# Mutating an antibody Fv against a DUF6922 domain-containing protein

Target, the DUF6922 domain-containing protein from the Patescibacteria group: MQQKKIPQKLQSVLWSSGVRKLNSERDKNYIIHQILSYGGLDEILWLFEKYGASQIIKTFTTTAFKDYRKARFYFVKNILLNLEDRDMSELLYVKNIPRDIRP

Starting Fv: VH: EVQLVQSGAEVKKPGASVKVSCKASGYTFTDSWMHWVRQAPGQGLEWIGYIDPKDGFTTYARKFQGRVTMTADTSTSTVYMELSSLRSEDTAVYYCARARLSIPDILDYWGQGTLVTVSS VL: DVQVTQSPSSLSASVGDRVTITCRSSQSVYKIGNYKFLSWYLHKPGKAPQLLIYEASTRASGVPDRFSGSGSGTDFTLTISSLQPEDFATYYCQQQYDGRITFGQGTKVEIK

Predicted structure:
């Protein structure tokens, strides 16, 4: 059975490539992280319907993506995915703005 | 046609290990995750864990953590489940089950089952 | 750990009866509302389990229309509208939590 095309409405979250060029299996790590990092509720629900929790958790925990805001990373980890007890390095996920205070 | 063919029945003593195989055919082996589920006599279905054969990623039920190991051999399209430190309560029929494509928590095809008997 | 409880544990019924089985999870699967990630399986002695329903209400290929599923969040129902002789079996719901799968304890449907 062929996978369904990725909905065009996701283009606002999946900005690194045109949605019509994305393949849901080939590009799944990008799609999962991008929606986990930036998606609203509707996009997150689509993600779970498309991939299931096990794949989302595998991607989130084994393929680090350093583009999360700190608060969003912990929301995804502890609330959305229920991984509070999982030891994960914030440094591999959170995109920190360097502290550069010059007089 | 999707088929999952498991190895034959095993009789083991307490403290031993057992390794059950599941050979897949009729689909691209690395496209689907493989689960193991057992049923002890008079009991319900009990999930043991899964493996993604593409890269060997596994998750095991907490009850089996430390006693179970799952591996995949892509050259033979075969998944293995090894259960160590066997006890009499590990007597069960063990099933492999394929996850539906792209949704690894829906089990659409099942093997015929392998009876493992643990007795002194 | 998430617990998944089916009700009833067993029931006796006659051919033609309407049968309802419920499945309750101790918590919502993803903590984000009325998500519908629940599957139903049929299991007969000596046979492999068979997928009936996935995503709470979608019938698997080849599953007769008399099987229907509903529910969301923590409460789900499998209904067999008119029980047939081949439907006497044990039924299991399945949910996923924390990347792990849990089956309900089963509901045995027996001939009266």
């Amino acid at each position: 059975m062929q996978q369904k095309k990725i909905p065009q409405k996701l283009q606002s979250v999946l900005w690194s490539s045109g949605v019509r060029k994305l393949n849901s299996e080939r590009d799944k790590n990008y799609i999962i992280h991008q929606i986990l990092s930036y998606g609203g509720l509707d996009e997150i629900l689509w993600l779970f319907e498309k991939y299931g929790a096990s794949q989302i958790i595998k991607t989130f925990t084994t393929t680090a993506f350093k583009d999360y805001r700190k608060a969003r990373f912990y929301f995804v980890k502890n609330i959305l995915l229920n991984l509070e007890d999982r030891d994960m390095s914030e440094l591999l996920y959170v995109k920190n703005i360097p502290r550069d205070i010059r007089p | 046609e999707v088929q999952l063919v498991q190895s034959g029945a095993e009789v083991k003593k307490p403290g031993a290990s057992v390794k059950v195989s599941c050979k897949a055919s009729g689909y691209t082996f690395t496209d689907s995750w493989m689960h193991w589920v057992r049923q002890a006599p008079g009991q319900g279905l009990e999930w043991i864990g899964y493996i993604d054969p593409k890269d060997g990623f596994t998750t095991y039920a907490r009850k089996f953590q430390g006693r179970v190991t799952m591996t995949a051999d892509t050259s033979t399209s075969t998944v293995y489940m090894e259960l160590s430190s066997l006890r009499s309560e590990d007597t069960a029929v063990y099933y492999c089950a394929r996850a539906r494509l792209s949704i690894p928590d829906i089990l659409d095809y099942w093997g015929q089952g392998t009876l493992v008997t643990v007795s002194s | 750990d998430v617990q998944v409880t089916q009700s009833p544990s067993s029931l006796s019924a006659s051919v033609g009866d309407r049968v309802t089985i419920t499945c309750r999870s101790s918590q919502s699967v993803y903590k984000i509302g009325n998500y519908k990630f629940l599957s139903w399986y049929l299991h007969k002695p000596g046979k492999a389990p068979q997928l009936l329903i996935y995503e709470a209400s979608t019938r698997a290929s080849g599953v007769p229309d008399r099987f229907s599923g509903s529910g969301s969040g923590t409460d789900f129902t499998l209904t067999i509208s008119s029980l047939q002789p081949e439907d006497f079996a044990t039924y299991y719901c399945q949910q996923q939590y924390d990347g792990r799968i849990t089956f309900g304890q089963g509901t045995k449907v027996e001939i009266k």

The site was mostly helical. The heavy chain gathered around target Ser54, Gln55, Lys58 and Thr62, while the light chain covered a hydrophobic patch of target Leu45, Phe48 and Leu80 and reached target Asn82 in a loop. Residues are numbered sequentially along each chain, without an antibody numbering scheme.

All structures and binding effects here were computed, and none was measured. Each variant was compared with the reference, meaning the best design up to that point, initially the starting Fv.

## The light-chain rim and the CDR-H2 aromatic

The first variant changed light-chain Tyr30 to Arg in CDR-L1, where the tyrosine had no consistent contact with the target. It scored about level with the reference and was not kept. The arginine formed a hydrogen bond to target Asn82, but that bond may only have repaid the cost of desolvating and ordering a long, flexible side chain.

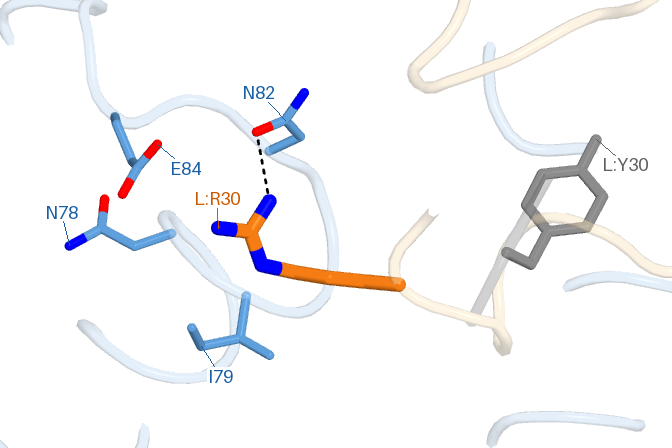
Light-chain Tyr30 to Arg near target Asn82 and Glu84, with the old binder laid onto the new pose, the old side chain gray, the new one orange and target residues blue. In every panel, a dashed line is a polar contact in that particular model; the description keeps to bonds found in a majority of the models.

Heavy-chain Phe57, which lay against target Lys58 and Thr62 from CDR-H2, was mutated to Glu. Predicted affinity fell sharply. The model found no reliable binding arrangement, so there were no new contacts to read. A glutamate beside a lysine looks attractive, but the ring probably served to cover the lysine's hydrocarbon stem, while heavy-chain Asp52 and Asp55 already paired with its charge.

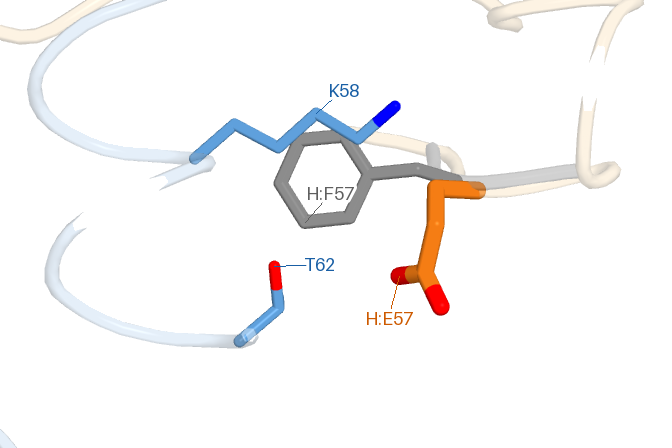
Heavy-chain Phe57 to Glu, laid onto the earlier pose beside target Lys58 and Thr62.

Heavy-chain Phe57 to Val put a small, branched side chain in place of the same ring at target Lys58 and Thr62. This variant scored far below the reference, and its placement on the target was uncertain. Hydrophobicity alone was apparently insufficient, perhaps because valine lacks the reach and flat face of phenylalanine.

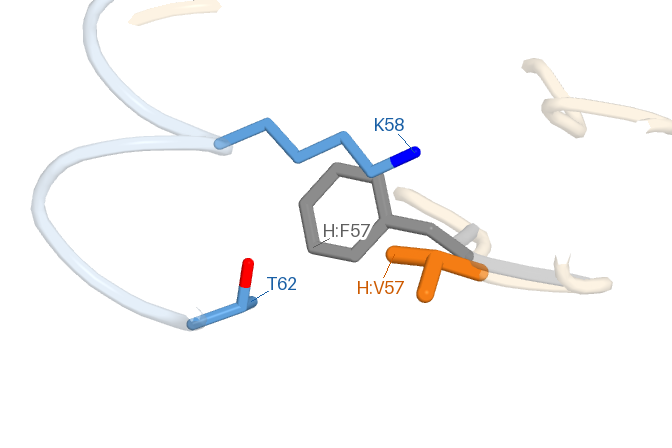
Heavy-chain Phe57 to Val, superposed on the earlier pose with target Lys58 and Thr62.

## Both chains around target Ser54 and Ile57

The next variant combined heavy-chain Asp31 to Met, heavy-chain Tyr50 to Gln and light-chain Asp98 to Ile. In the heavy chain, Asp31 of CDR-H1 had no stable contact and Tyr50 of CDR-H2 rested on target Ser54. Light-chain Asp98 of CDR-L3 grazed target Ile57, Leu81 and Asn82. Predicted affinity rose, and this variant became the reference.

Heavy-chain Gln50 hydrogen-bonded to target Ser54, heavy-chain Met31 brushed target Glu25, and light-chain Ile98 packed against the residues the aspartate had grazed. Elsewhere, heavy-chain Pro104 settled against target Tyr51 and Gly52, light-chain Ile32 reached target Leu41, and light-chain Tyr97 lost its hydrogen bond to target Asn82. Giving the serine hydroxyl a polar partner was a plausible benefit, but the gain could not be assigned to any one mutation.

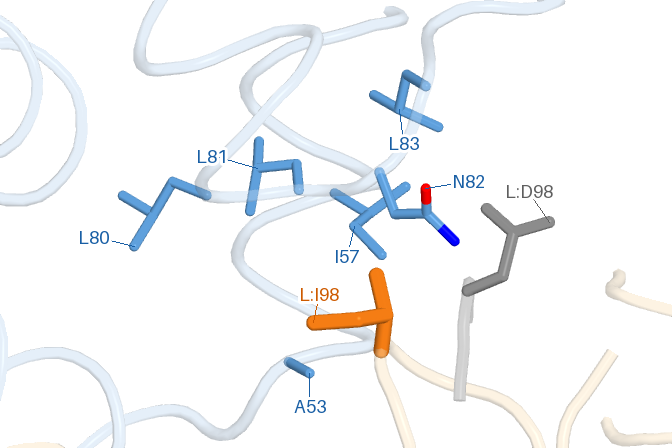
Light-chain Asp98 to Ile among target Ile57, Leu81, Asn82 and their neighbours.

## The heavy-chain cluster at target Lys58

Heavy-chain Lys54 to Glu was paired with heavy-chain Phe57 to Ala. The CDR-H2 lysine had formed a salt bridge with target Glu25 while sitting near the like charge of target Lys28, and the ring had covered target Lys58 and Thr62. By the model, the variant was far less likely to bind, and no dependable complex emerged. Losing the ring could have been enough to explain this, so the effect of the charge reversal remained unknown.

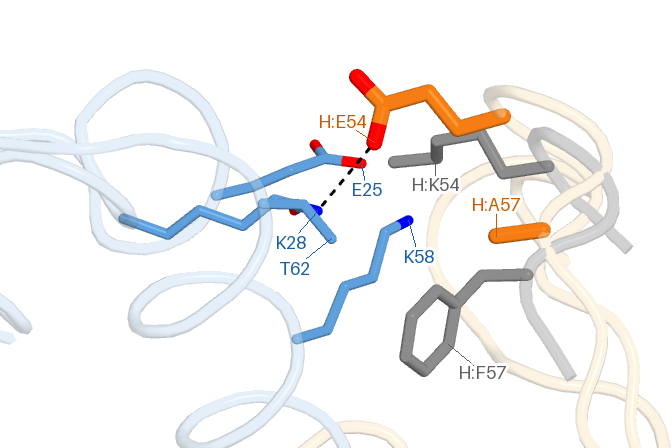
Heavy-chain Lys54 to Glu and Phe57 to Ala, with target Glu25, Lys28, Lys58 and Thr62.

Heavy-chain Asp52 to Glu lengthened a CDR-H2 side chain that was salt-bridged to target Lys58. Predicted affinity dropped steeply, and the Fv could not be placed with confidence. Since the charge was unchanged, geometry was the likely cause: an extra methylene may have pushed the carboxylate out of position or crowded its neighbours.

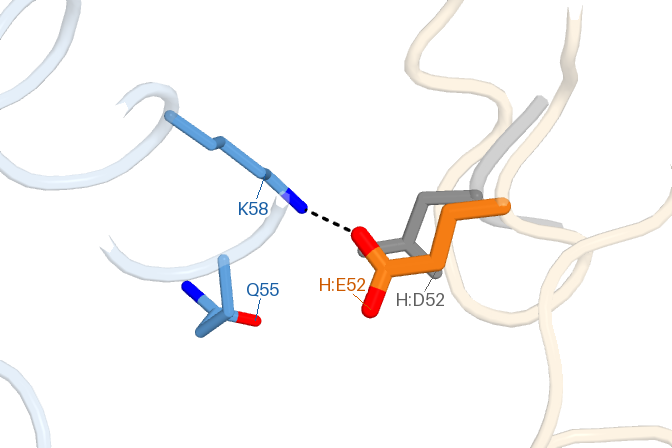
Heavy-chain Asp52 to Glu beside target Gln55 and Lys58.

Another variant carried heavy-chain Trp33 to Tyr and Asp105 to Gln. In the reference, the CDR-H1 tryptophan lay against target Ser54 and Lys58, and the CDR-H3 aspartate hydrogen-bonded to that same serine. The pair was expected to hurt badly, and it gave no trustworthy structure. Tyrosine offers less surface than tryptophan and an amide is a weaker acceptor than a carboxylate, so either change could have contributed.

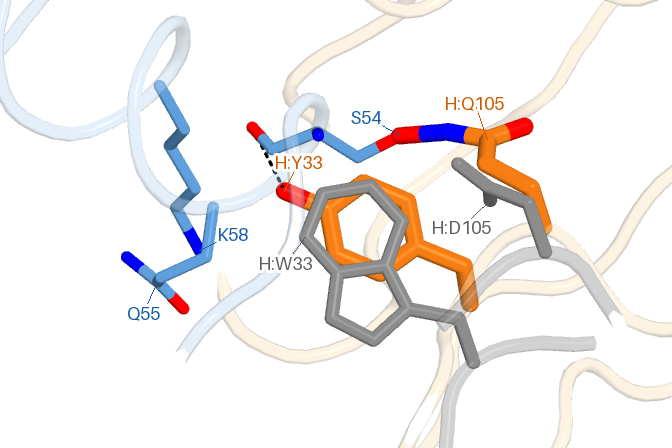
Heavy-chain Trp33 to Tyr and Asp105 to Gln near target Ser54, Gln55 and Lys58.

Heavy-chain Trp33 to Phe and Asp105 to Lys altered those same contacts, together with heavy-chain Pro104 to Met, where the proline had touched target Tyr51 and Gly52. This variant scored far below the reference, with no settled binding mode. A smaller ring, a reversed charge and a looser CDR-H3 backbone were all possible causes that could not be separated.

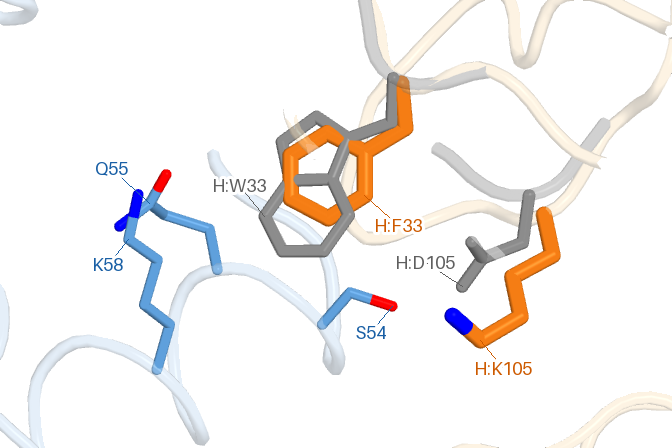
Heavy-chain Trp33 to Phe and Asp105 to Lys, laid onto the earlier pose by target Ser54, Gln55 and Lys58.

## The middle of CDR-H3

Heavy-chain Ile103, which made no persistent target contact in the reference, was changed to Tyr. Predicted affinity fell a long way, and the modelled complex was unreliable. The contacts did not explain this, though a bulky ring might have disturbed the loop.

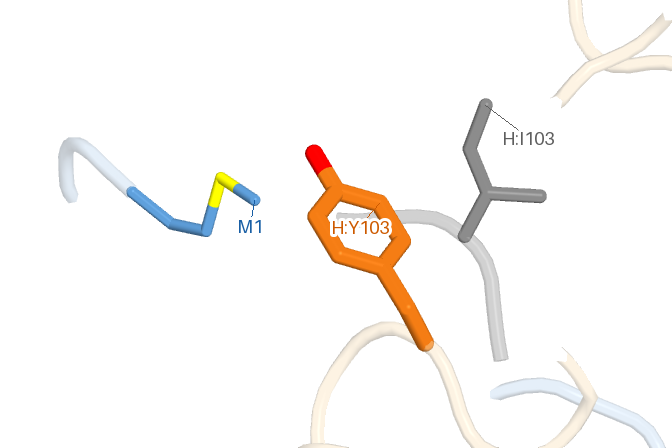
Heavy-chain Ile103 to Tyr, with target Met1.

Heavy-chain Ile103 to Thr made the same noncontacting residue smaller and more polar while preserving its branching. The model rated it much less likely to bind and gave no firm placement. With both a larger and a smaller replacement disfavored, isoleucine's particular nonpolar shape may have supported the conformation of CDR-H3.

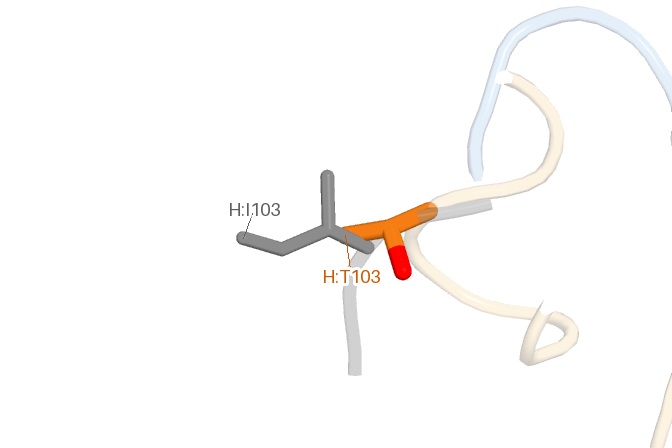
Heavy-chain Ile103 to Thr on the earlier pose, with no target residue close enough to draw.

## Contacts at target Glu49, Asn82 and Lys58

Light-chain Glu55 to Lys in CDR-L2 came with light-chain Tyr97 to Arg in CDR-L3. The glutamate had no regular target partner, and the tyrosine by now only skimmed target Asn82. The variant scored above the reference and replaced it.

Light-chain Lys55 formed a salt bridge with target Glu49, and light-chain Arg97 hydrogen-bonded to target Asn82. The Fv also shifted, bringing heavy-chain Ile103 onto target Phe48 and Glu49 and heavy-chain Leu101 onto target Tyr51. Heavy-chain Pro104 lost its packing with target Tyr51 and Gly52, as did light-chain Ile32 with target Leu41. Better charge matching, the hydrogen bond and the repacking could each have helped, and neither mutation was tested alone.

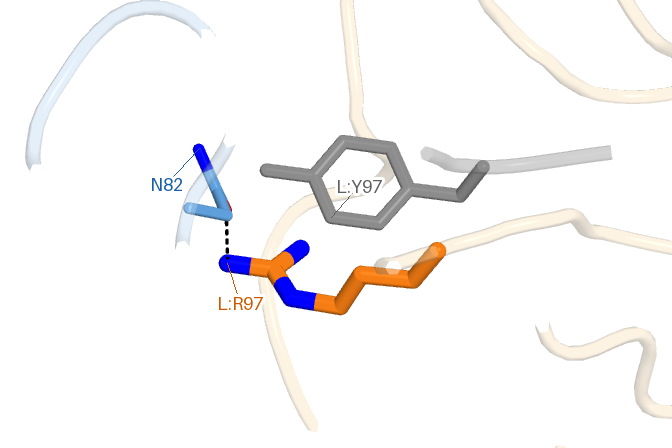
Light-chain Tyr97 to Arg beside target Asn82.

Heavy-chain Asp52 to Gly was combined with light-chain Ile98 to Leu. The aspartate had paired with target Lys58, and the isoleucine had leaned on target Asn82. Predicted affinity fell heavily, leaving no credible pose to inspect. Removing the salt bridge was the more obvious suspect, given that position's sensitivity to glutamate, but the leucine could not be cleared.

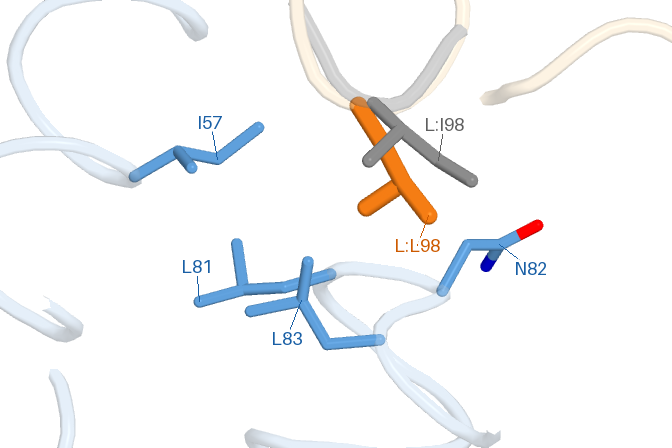
Light-chain Ile98 to Leu, laid onto the earlier pose near target Ile57, Leu81, Asn82 and Leu83.

Light-chain Ile98 to Asp, on its own, restored the starting residue where isoleucine had packed against target Asn82. By the model, this variant was more likely to bind, and it became the reference.

The aspartate only lightly touched target Ile57, Leu81, Asn82 and Leu83, but neighbouring light-chain Arg97 now packed against target Asn82. Heavy-chain Leu101 eased off target Tyr51, and the bridge from light-chain Lys55 to target Glu49 disappeared, so neither contact seemed essential. The smaller acidic residue may have helped position the arginine. This also cast doubt on isoleucine's part in the earlier gain, although the surrounding sequence had since changed.

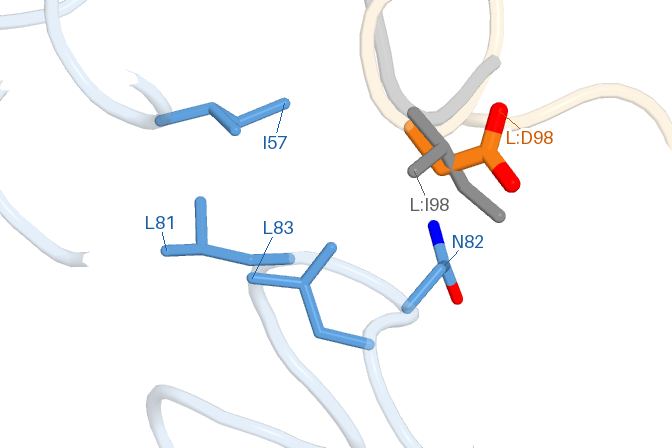
Light-chain Ile98 to Asp, with target Ile57, Leu81, Asn82 and Leu83.

## Loops along the target helix bearing Ser54 and Lys58

One variant introduced three acidic side chains: heavy-chain Leu101 to Asp, heavy-chain Asp105 to Glu and light-chain Gly99 to Glu. The CDR-H3 leucine had loosely touched target Glu49 through Gly52, Ser54 and Gln55. The aspartate had hydrogen-bonded to target Ser54, and the CDR-L3 glycine had grazed target Ser54 and Ile57. The variant scored below the reference.

Heavy-chain Asp101 just reached target Met1, while heavy-chain Glu105 lay against target Gly52 and hydrogen-bonded to the backbone of target Ala53. Light-chain Glu99 packed against target Ile57 and formed a salt bridge with target Arg86. However, light-chain Tyr30 lost contacts it had acquired by then, a hydrogen bond to the target Leu80 backbone and packing against target Asn82, and light-chain Tyr35 left target Leu45. These CDR-L1 losses may have outweighed the new polar contacts.

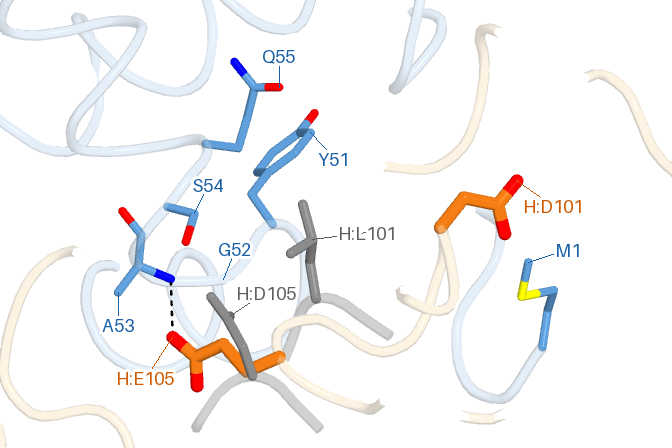
Heavy-chain Asp105 to Glu and Leu101 to Asp, with target Met1 and Tyr51 through Gln55.

Heavy-chain Lys54 to Glu was also tried with heavy-chain Phe57 to Val, replacing the salt-bridge partner of target Glu25 and the ring over target Lys58 and Thr62. The combination was expected to hurt severely, and its binding mode was unresolved. Valine alone had already caused a large predicted loss, which the charge reversal evidently did not rescue.

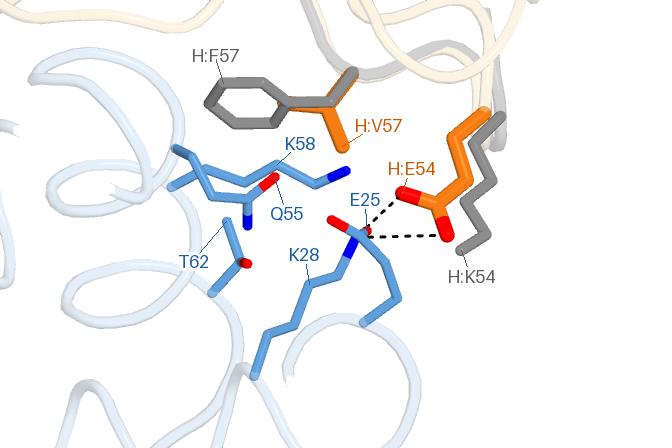
Heavy-chain Lys54 to Glu and Phe57 to Val near target Glu25, Lys28, Lys58 and Thr62.

## The whole interface

The best design was the variant that restored light-chain Asp98. It retained heavy-chain Asp31 to Met and Tyr50 to Gln, plus light-chain Glu55 to Lys and Tyr97 to Arg. It scored far above the starting Fv, with moderate confidence in its predicted interface.

Its sequence: VH: EVQLVQSGAEVKKPGASVKVSCKASGYTFTMSWMHWVRQAPGQGLEWIGQIDPKDGFTTYARKFQGRVTMTADTSTSTVYMELSSLRSEDTAVYYCARARLSIPDILDYWGQGTLVTVSS VL: DVQVTQSPSSLSASVGDRVTITCRSSQSVYKIGNYKFLSWYLHKPGKAPQLLIYKASTRASGVPDRFSGSGSGTDFTLTISSLQPEDFATYYCQQQRDGRITFGQGTKVEIK

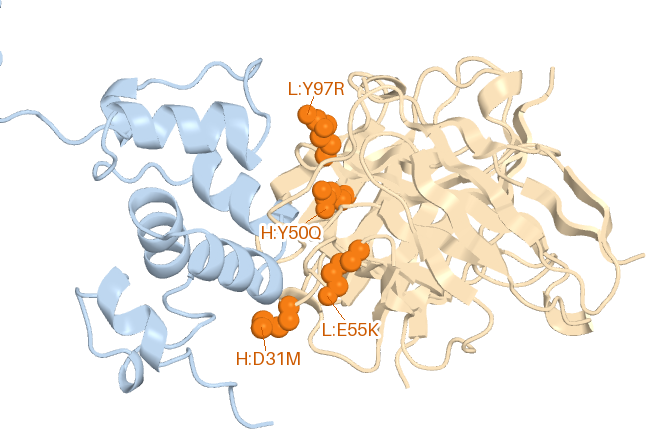
The final complex, with the target pale blue, the binder pale orange and side chains that differ from the start as orange spheres.

Around target Lys58, the predictions favored large aromatics at heavy-chain Trp33 and Phe57 alongside short acids at heavy-chain Asp52 and Asp55. Single mutations supported this for heavy-chain Phe57 and Asp52, whereas the tryptophan changed only in combinations and the other aspartate was never varied.

The favored designs gave target Ser54 hydrogen-bond partners in heavy-chain Gln50 and Asp105, and met target Asn82 with light-chain Arg97, preferably next to an aspartate. The patch of target Leu45, Phe48 and Leu80 took aliphatic and aromatic cover from light-chain Tyr30, Ile32 and Tyr35 and heavy-chain Ile103.

In the heavy chain, the predictions argued against removing the Phe57 ring, lengthening Asp52 or swapping Ile103 for a hydroxyl-bearing residue. They also disfavored a combination of acidic substitutions in CDR-H3 and CDR-L3 that gained polar contacts while loosening CDR-L1.